Side-chain changes in a minibinder against a MarR family regulator

The starting design is a 66-residue minibinder that lays its second and third helices against a largely helical surface of its target, a MarR family DNA-binding transcriptional regulator from Actinomycetota.

Target sequence, possibly one domain of the protein: MGTSEERELVGQWRELMTCYNKVACDLDRELQDQHGLGLSEFEALDRLIESGQEKLRMHELAEGMYLSQSAFSRTVARLERAGLVGRSMCMDDRRAMFVKPTDDGRARHAEARDTHRKVLGHHLG

Starting binder sequence: SDMLDYTEEEVREAVKEMSAQELLGSVPRWYRGIKENKGDPEKDRAYIRNLRIGAAEFLRRFAKNQ

Predicted structure:
């Protein structure tokens, strides 16, 4: 890839990240203001509930989240402290953990989902 | 799937049909694929291709809604 092509690629990336961060910032603000959830917390709940499964392994949820390991761990911890998810450990493999939404988590997700989809539609509809 | 085995035209069609939520999630997934998949140059090229197509559509929708 030539130097001119590299500069064009970097410029496109920076423009993308500016717009992406605006959308993410607006989502985070509206979710916090209306529902007391950060964007990462909502996305974890949304993925967990929309999976259609009762629970997911921690690594399955992490795979879909596109967060660093430390950011993902903090997100799940915040959800657990808020009573929105629960964790359980596999007896045969202590590193294998499941995450499951609580009833409060499902209720909070249902309310926040409409806000999330509305803000997304405003920016990318 | 990351659509690595799709043709370029198939990726363009799929991206046009993505919901806003799917598009928002796919861009960082393809970017992470570029950063983390160092063992196969054909996969790297496919990730870069898909990211460029996704970024263009993301930016098009964002500009349309300004």
């Amino acid at each position: 890839m030539g130097t001119s092509e590299e500069r064009e690629l970097v410029g496109q990336w920076r423009e993308l990240m500016t717009c992406y961060n605006k959308v993410a910032c607006d989502l985070d603000r509206e979710l916090q203001d209306q529902h007391g959830l950060g964007l990462s917390e909502f996305e974890a709940l949304d993925r967990l509930i929309e999976s259609g499964q009762e629970k997911l392994r921690m690594h399955e949820l992490a795979e879909g989240m596109y967060l660093s390991q430390s950011a993902f761990s903090r997100t799940v911890a915040r959800l657990e402290r808020a009573g929105l998810v629960g964790r359980s450990m596999c007896m045969d493999d202590r590193r294998a953990m499941f995450v499951k939404p609580t009833d409060d988590g499902r209720a909070r997700h249902a309310e926040a989902r409409d806000t999330h989809r509305k803000v997304l539609g405003h920016h990318l509809g | 799937s990351d659509m690595l085995d799709y043709t370029e035209e198939e990726v363009r069609e799929a991206v046009k049909e993505m919901s806003a939520q799917e598009l928002l999630g796919s861009v960082p997934r393809w970017y992470r694929g570029i950063k983390e998949n160092k063992g196969d140059p054909e996969k790297d090229r496919a990730y870069i291709r898909n990211l460029r197509i996704g970024a263009a559509e993301f930016l098009r929708r964002f500009a349309k809604n300004q």

All structures and binding outcomes described here are predictions, with no measured affinities behind them.

On binder helix 2, A20 and L24 rest against target L120 and L124, while Q21 hydrogen-bonds to target D46 and R117. Further along, binder V27, P28 and Y31 cover target L16, Y20, Y66 and W13, and binder R29 and R32 also reach target Y66. On helix 3, binder A55, F58, L59 and F62 follow the target helix from E15 to V23, and binder R61 and N65 meet the target's C-terminus. Each design below is made from, and compared with, the best one so far, called the reference. Changed residues always belong to the binder.

1. F62V lowers predicted affinity relative to the starting design. The phenylalanine, late in helix 3, lies across target C19, K22 and V23, whereas the valine design cannot be placed on the target with confidence. A short, branched side chain probably cannot cover the surface that the ring spans.

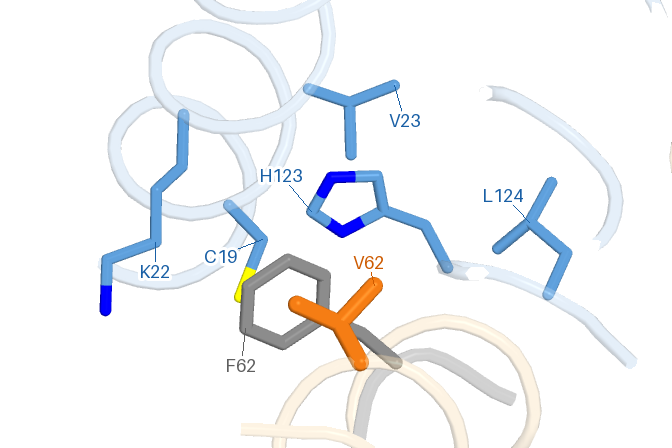
F62V beside target C19, K22 and V23, with the old side chain in gray, the new one in orange and target residues in blue. Only one of the repeated predictions is pictured each time, with dashes for its possible hydrogen bonds; the text counts only contacts that most of the models share.

2. Y31V leaves predicted affinity about the same. Either side chain at this helix 2 position touches target W13, suggesting that this contact does not require a ring. Elsewhere, binder V27 gains contact with target Y20, and binder R32 loses its hydrogen bond to the backbone of target E63. The reference keeps Y31.

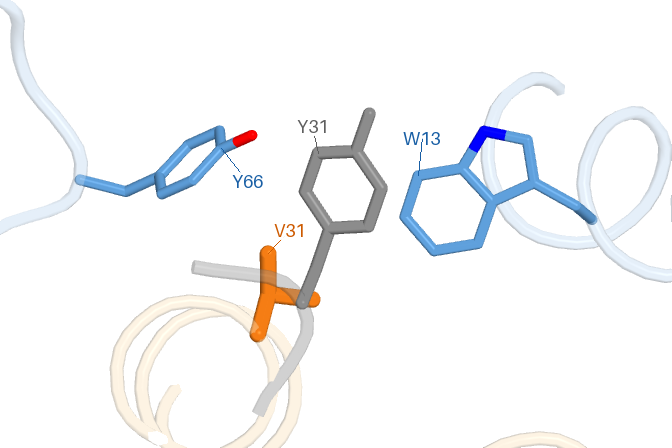
Y31V with target W13 and Y66.

3. L59I gives a poorer predicted binder. The helix 3 leucine sits against target E15, L16 and C19, and with isoleucine no reliable binding arrangement emerges. The two are equal in size and similarly hydrophobic, so the likely difficulty is shape: isoleucine branches closer to the backbone.

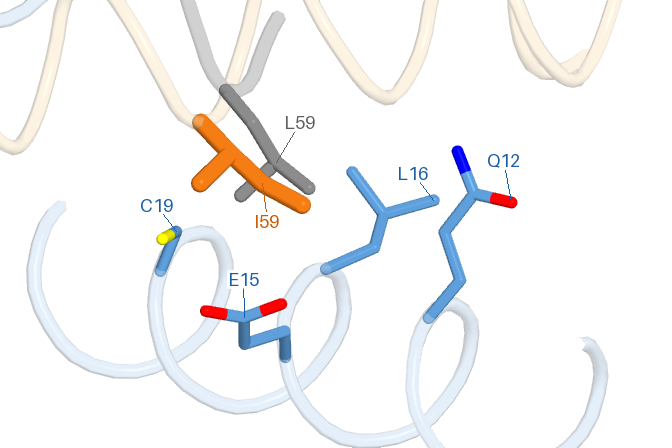
L59I with target E15, L16 and C19.

4. D44R comes out ahead in the prediction and is carried forward in the new reference. Neither residue at this helix 3 position makes steady contact with the target, and the only gain is between binder V27 and target Y20. That contact also appears in design 2 without benefit, so the contacts do not explain the result. Reversing the charge may act indirectly.

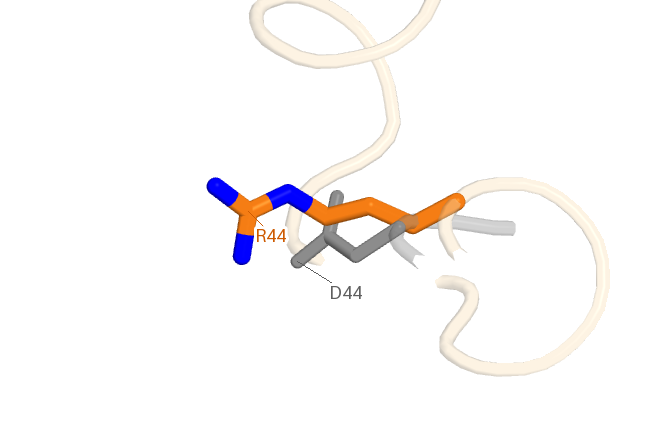
D44R, with no target residue near enough to be drawn.

5. With N65Y, the design is expected to be a much weaker binder. In the reference, this asparagine at the end of helix 3 touches target H123 and hydrogen-bonds to its backbone. The tyrosine design has no dependable placement, perhaps because a bulky ring cannot stand in for a small amide so close to the target's main chain.

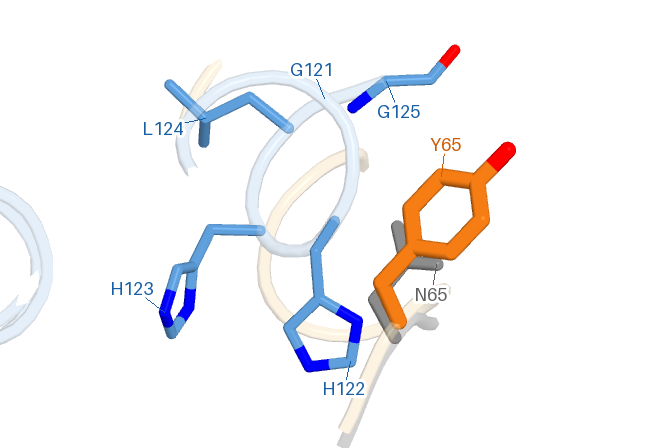
N65Y beside target H122, H123, L124 and G125.

6. F62S is predicted to bind more weakly. Where the ring covers target C19, K22 and V23, serine only grazes target C19, H123 and L124, and binder Q21 also loses contact with target L120. A small polar group presumably leaves this mostly nonpolar patch poorly covered.

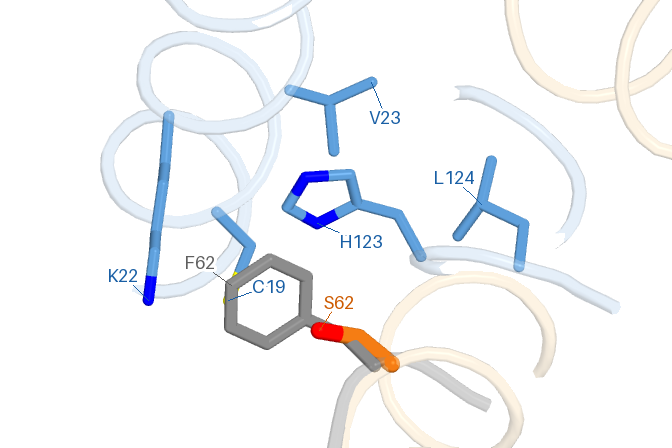
F62S with target C19, K22, V23, H123 and L124.

7. F62E falls far behind in the prediction. The ring's contacts with target C19, K22 and V23 give way to an uncertain complex. Although glutamate could in principle pair with target K22, the result suggests that this site favors nonpolar contact over a complementary charge.

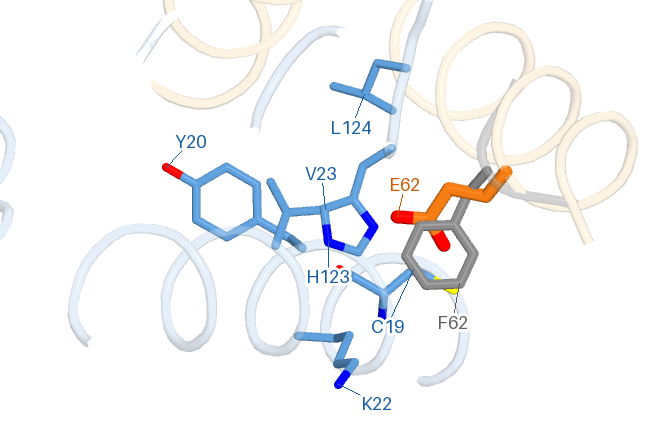
F62E laid onto the reference's pose, near target C19, Y20, K22 and V23.

8. P28F is predicted to bind more tightly, and joins D44R in the reference. Proline in helix 2 touches target Y20 and Y66; phenylalanine keeps both and extends to target W13 and M17. The ring plausibly fills this aromatic, hydrophobic site better, and removing proline may also steady the helix. Elsewhere, binder I48 now meets target M1 and L9, and binder R52 hydrogen-bonds to the backbone of target E5. In exchange, binder Q21 loses touch with target H116 and L120, as does binder V27 with target Y20.

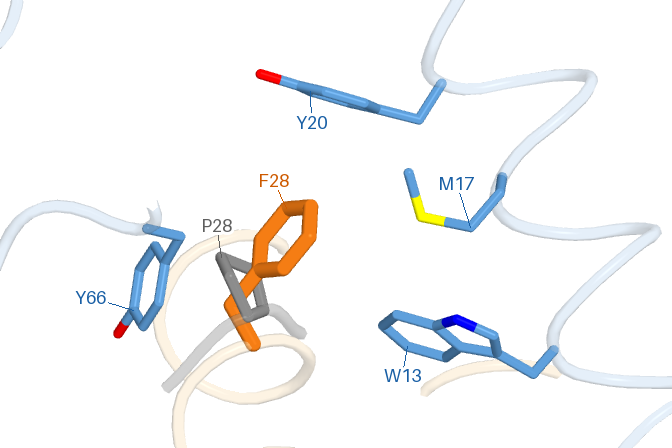
P28F among target W13, M17, Y20 and Y66.

9. Predicted affinity is much lower with R52M. The helix 3 arginine forms a salt bridge with target E8 and hydrogen bonds to target Q12 and the E5 backbone. Methionine lies against target E8, L9 and Q12, with a backbone hydrogen bond to the last, and binder A55 also gains contact with target Q12. This packing apparently cannot replace the charge pairing and hydrogen bonding of the guanidinium group.

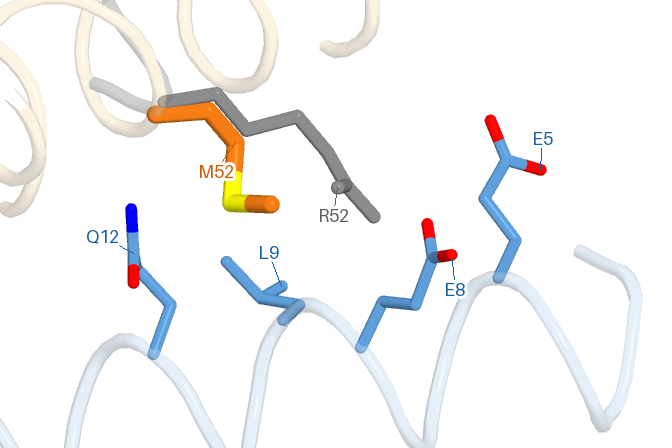
R52M with target E5, E8, L9 and Q12.

10. R52G makes a far poorer predicted binder. Glycine offers just a backbone hydrogen bond to target Q12, and the links to target E5 and E8 vanish, although binder A55 again meets target Q12. Methionine and glycine differ greatly in size and helix preference, so their shared loss of the arginine's polar contacts is the simplest explanation.

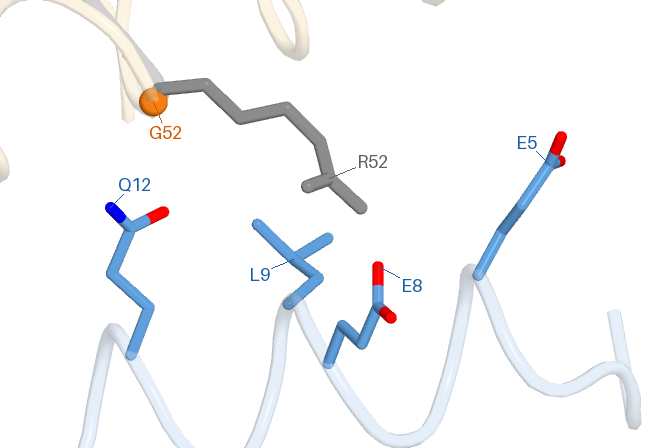
R52G with target E5, E8, L9 and Q12.

11. A20T is predicted to bind much more weakly. The alanine's methyl group, on helix 2, nestles against target L120 and L124, while the threonine design finds no convincing position. There is probably too little room beside these leucines for a branched, partly polar side chain.

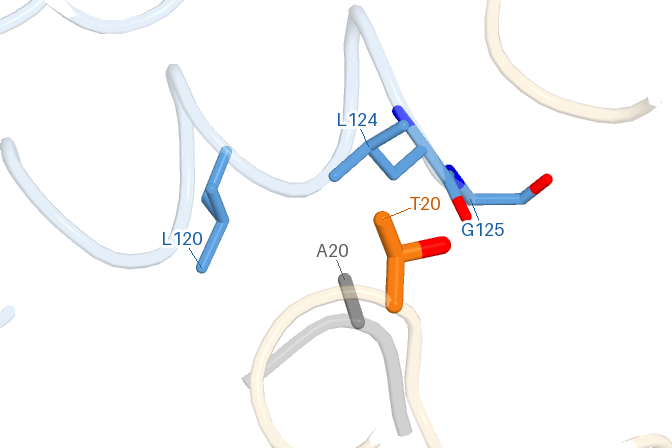
A20T laid onto the reference's pose, near target L120, L124 and G125.

12. F62L comes out far behind in the prediction. In the current reference the ring contacts target L124 as well as C19, K22 and V23; with leucine, the binder's placement is uncertain. Hydrophobic character alone seems insufficient, which points to the ring's reach and flat shape.

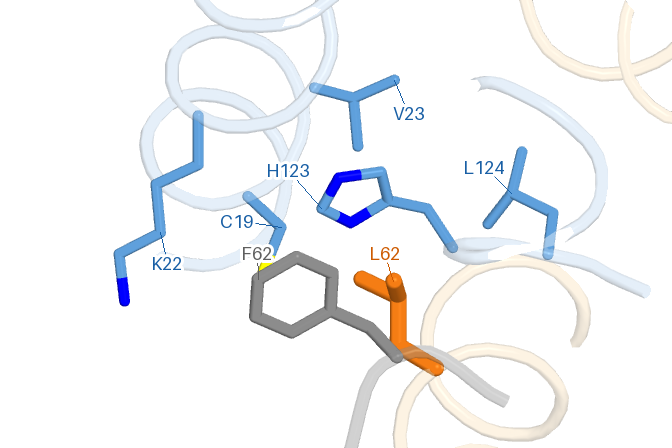
F62L with target C19, K22, V23 and L124.

13. F28R sharply lowers predicted affinity. Arginine forms a salt bridge with target E43 and stays against target Y66, adding a backbone hydrogen bond there, but gives up the ring's contacts with target W13, M17 and Y20. Binder R52 also loses its bond to the target E5 backbone. The new polar interactions appear to be a poor trade for covering the hydrophobic site.

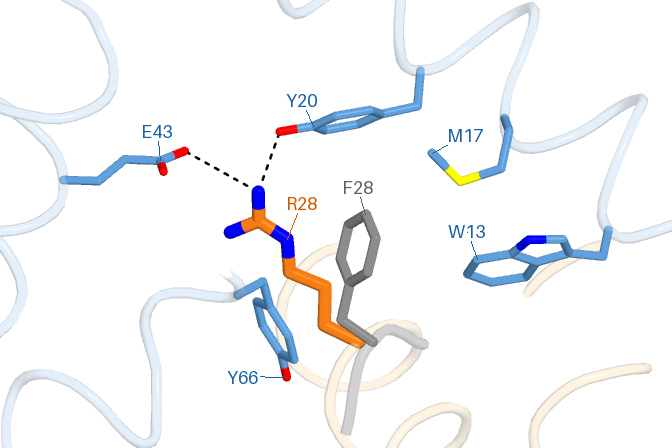
F28R with target W13, M17, Y20, E43 and Y66.

14. R61E is expected to be a far weaker binder. The helix 3 arginine leans on target L124 and hydrogen-bonds to its backbone, and no well-defined complex is obtained with glutamate. A carboxylate cannot donate that bond, and it may be repelled by the carbonyl oxygens exposed at the end of the target helix.

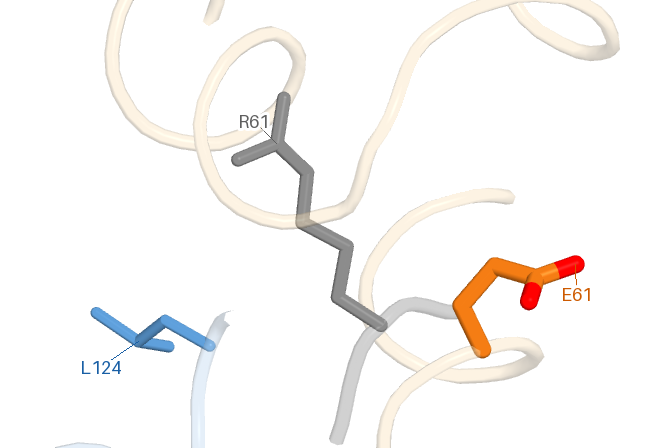
R61E beside target L124.

15. N65V yields a much poorer predicted binder. The asparagine here touches target H123 and hydrogen-bonds to the backbone of target H123 and G125, whereas valine leaves the binding arrangement unresolved. Taken with the tyrosine design, this suggests a need for a compact polar group that can engage the target's main chain.

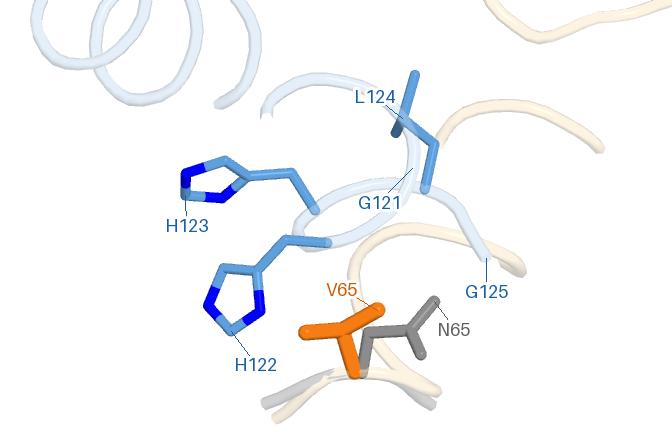
N65V beside target H122, H123, L124 and G125.

16. With F62R, predicted affinity is far lower. Phenylalanine covers target C19, K22, V23 and L124, but the arginine design cannot be reliably positioned. Arginine has ample length, yet it lacks the nonpolar ring and would bring positive charge near target K22, either of which could contribute.

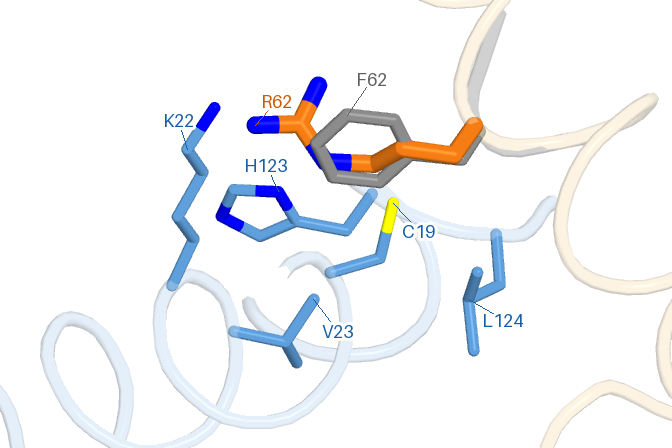
F62R with target C19, K22, V23 and L124.

17. R52F is predicted to bind far more weakly. The arginine's network with target E5, E8 and Q12 is replaced by no trustworthy interface. An aromatic ring, favored at binder positions 28 and 62, seems ill suited to these polar partners.

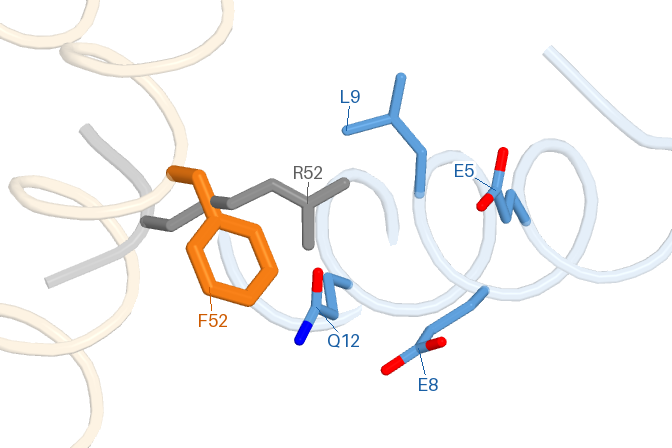
R52F with target E5, E8, L9 and Q12.

18. R52L ends up far behind in the prediction, with no clear placement on the target. Leucine suits a helix, but its side chain can neither pair with target E8 nor hydrogen-bond to target E5 or Q12. Every replacement tried here removes the positive charge, consistent with an important role for the salt bridge.

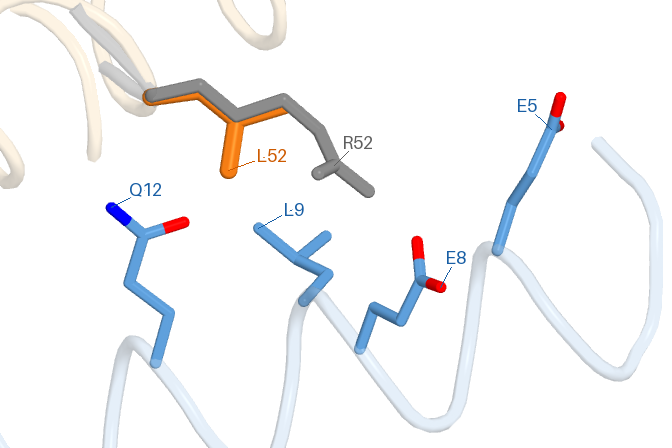
R52L with target E5, E8, L9 and Q12.

19. L24I is expected to be a much stronger binder and becomes the reference. Leucine on helix 2 contacts target Y20, L120 and L124; isoleucine retains target Y20 and L124, while binder N65 loses its bond to the target H123 backbone. These losses do not explain the gain. Isoleucine may simply fit the space between the remaining partners better.

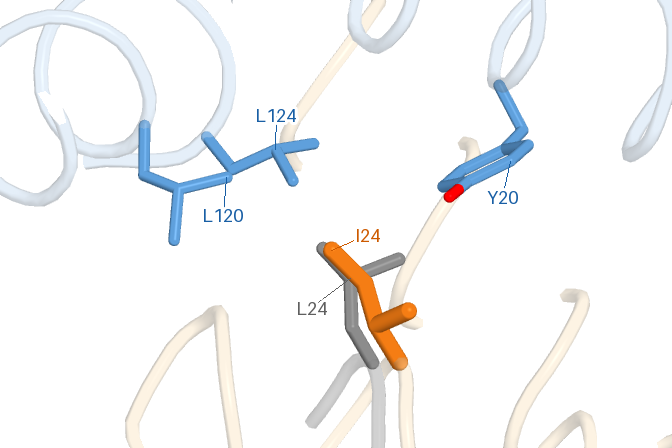
L24I with target Y20, L120 and L124.

The best design overall is D44R+P28F+L24I, which has a confidently modelled interface and a much higher predicted affinity than the start.

Final binder sequence: SDMLDYTEEEVREAVKEMSAQELIGSVFRWYRGIKENKGDPEKRRAYIRNLRIGAAEFLRRFAKNQ

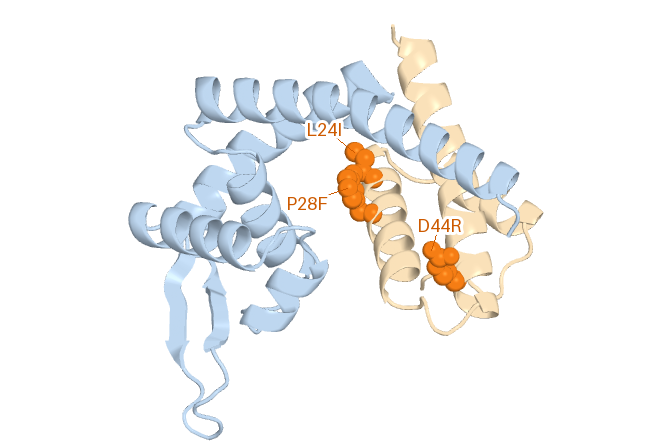
The whole final complex, with the target in pale blue, the binder in pale orange and the side chains of D44R+P28F+L24I as orange spheres.

Against this target, the predictions favor a closely fitted hydrophobic center. On binder helix 2, that means phenylalanine at 28 against target W13, M17, Y20 and Y66, isoleucine at 24 against target Y20 and L124, and a small alanine at 20 beside target L120 and L124. On helix 3, they favor leucine at 59 and phenylalanine at 62, both beside target C19. Binder position 31 accepts valine as well as tyrosine, and arginine is preferred to aspartate at 44 despite making no steady contact. Binder Q21, R32, I48, L51 and F58 also line the final interface, but their preferences are untested.

Around that center, the predictions favor polar anchors: binder R52 paired with target E8, and binder R61 and N65 against the target's C-terminus. They argue against uncharged replacements at 52, an acid at 61, tyrosine or valine at 65, threonine at 20, arginine at 28, and giving up the ring at 62. Even conservative exchanges need to be judged site by site, since replacing leucine with isoleucine lowers predicted affinity at 59 and greatly raises it at 24.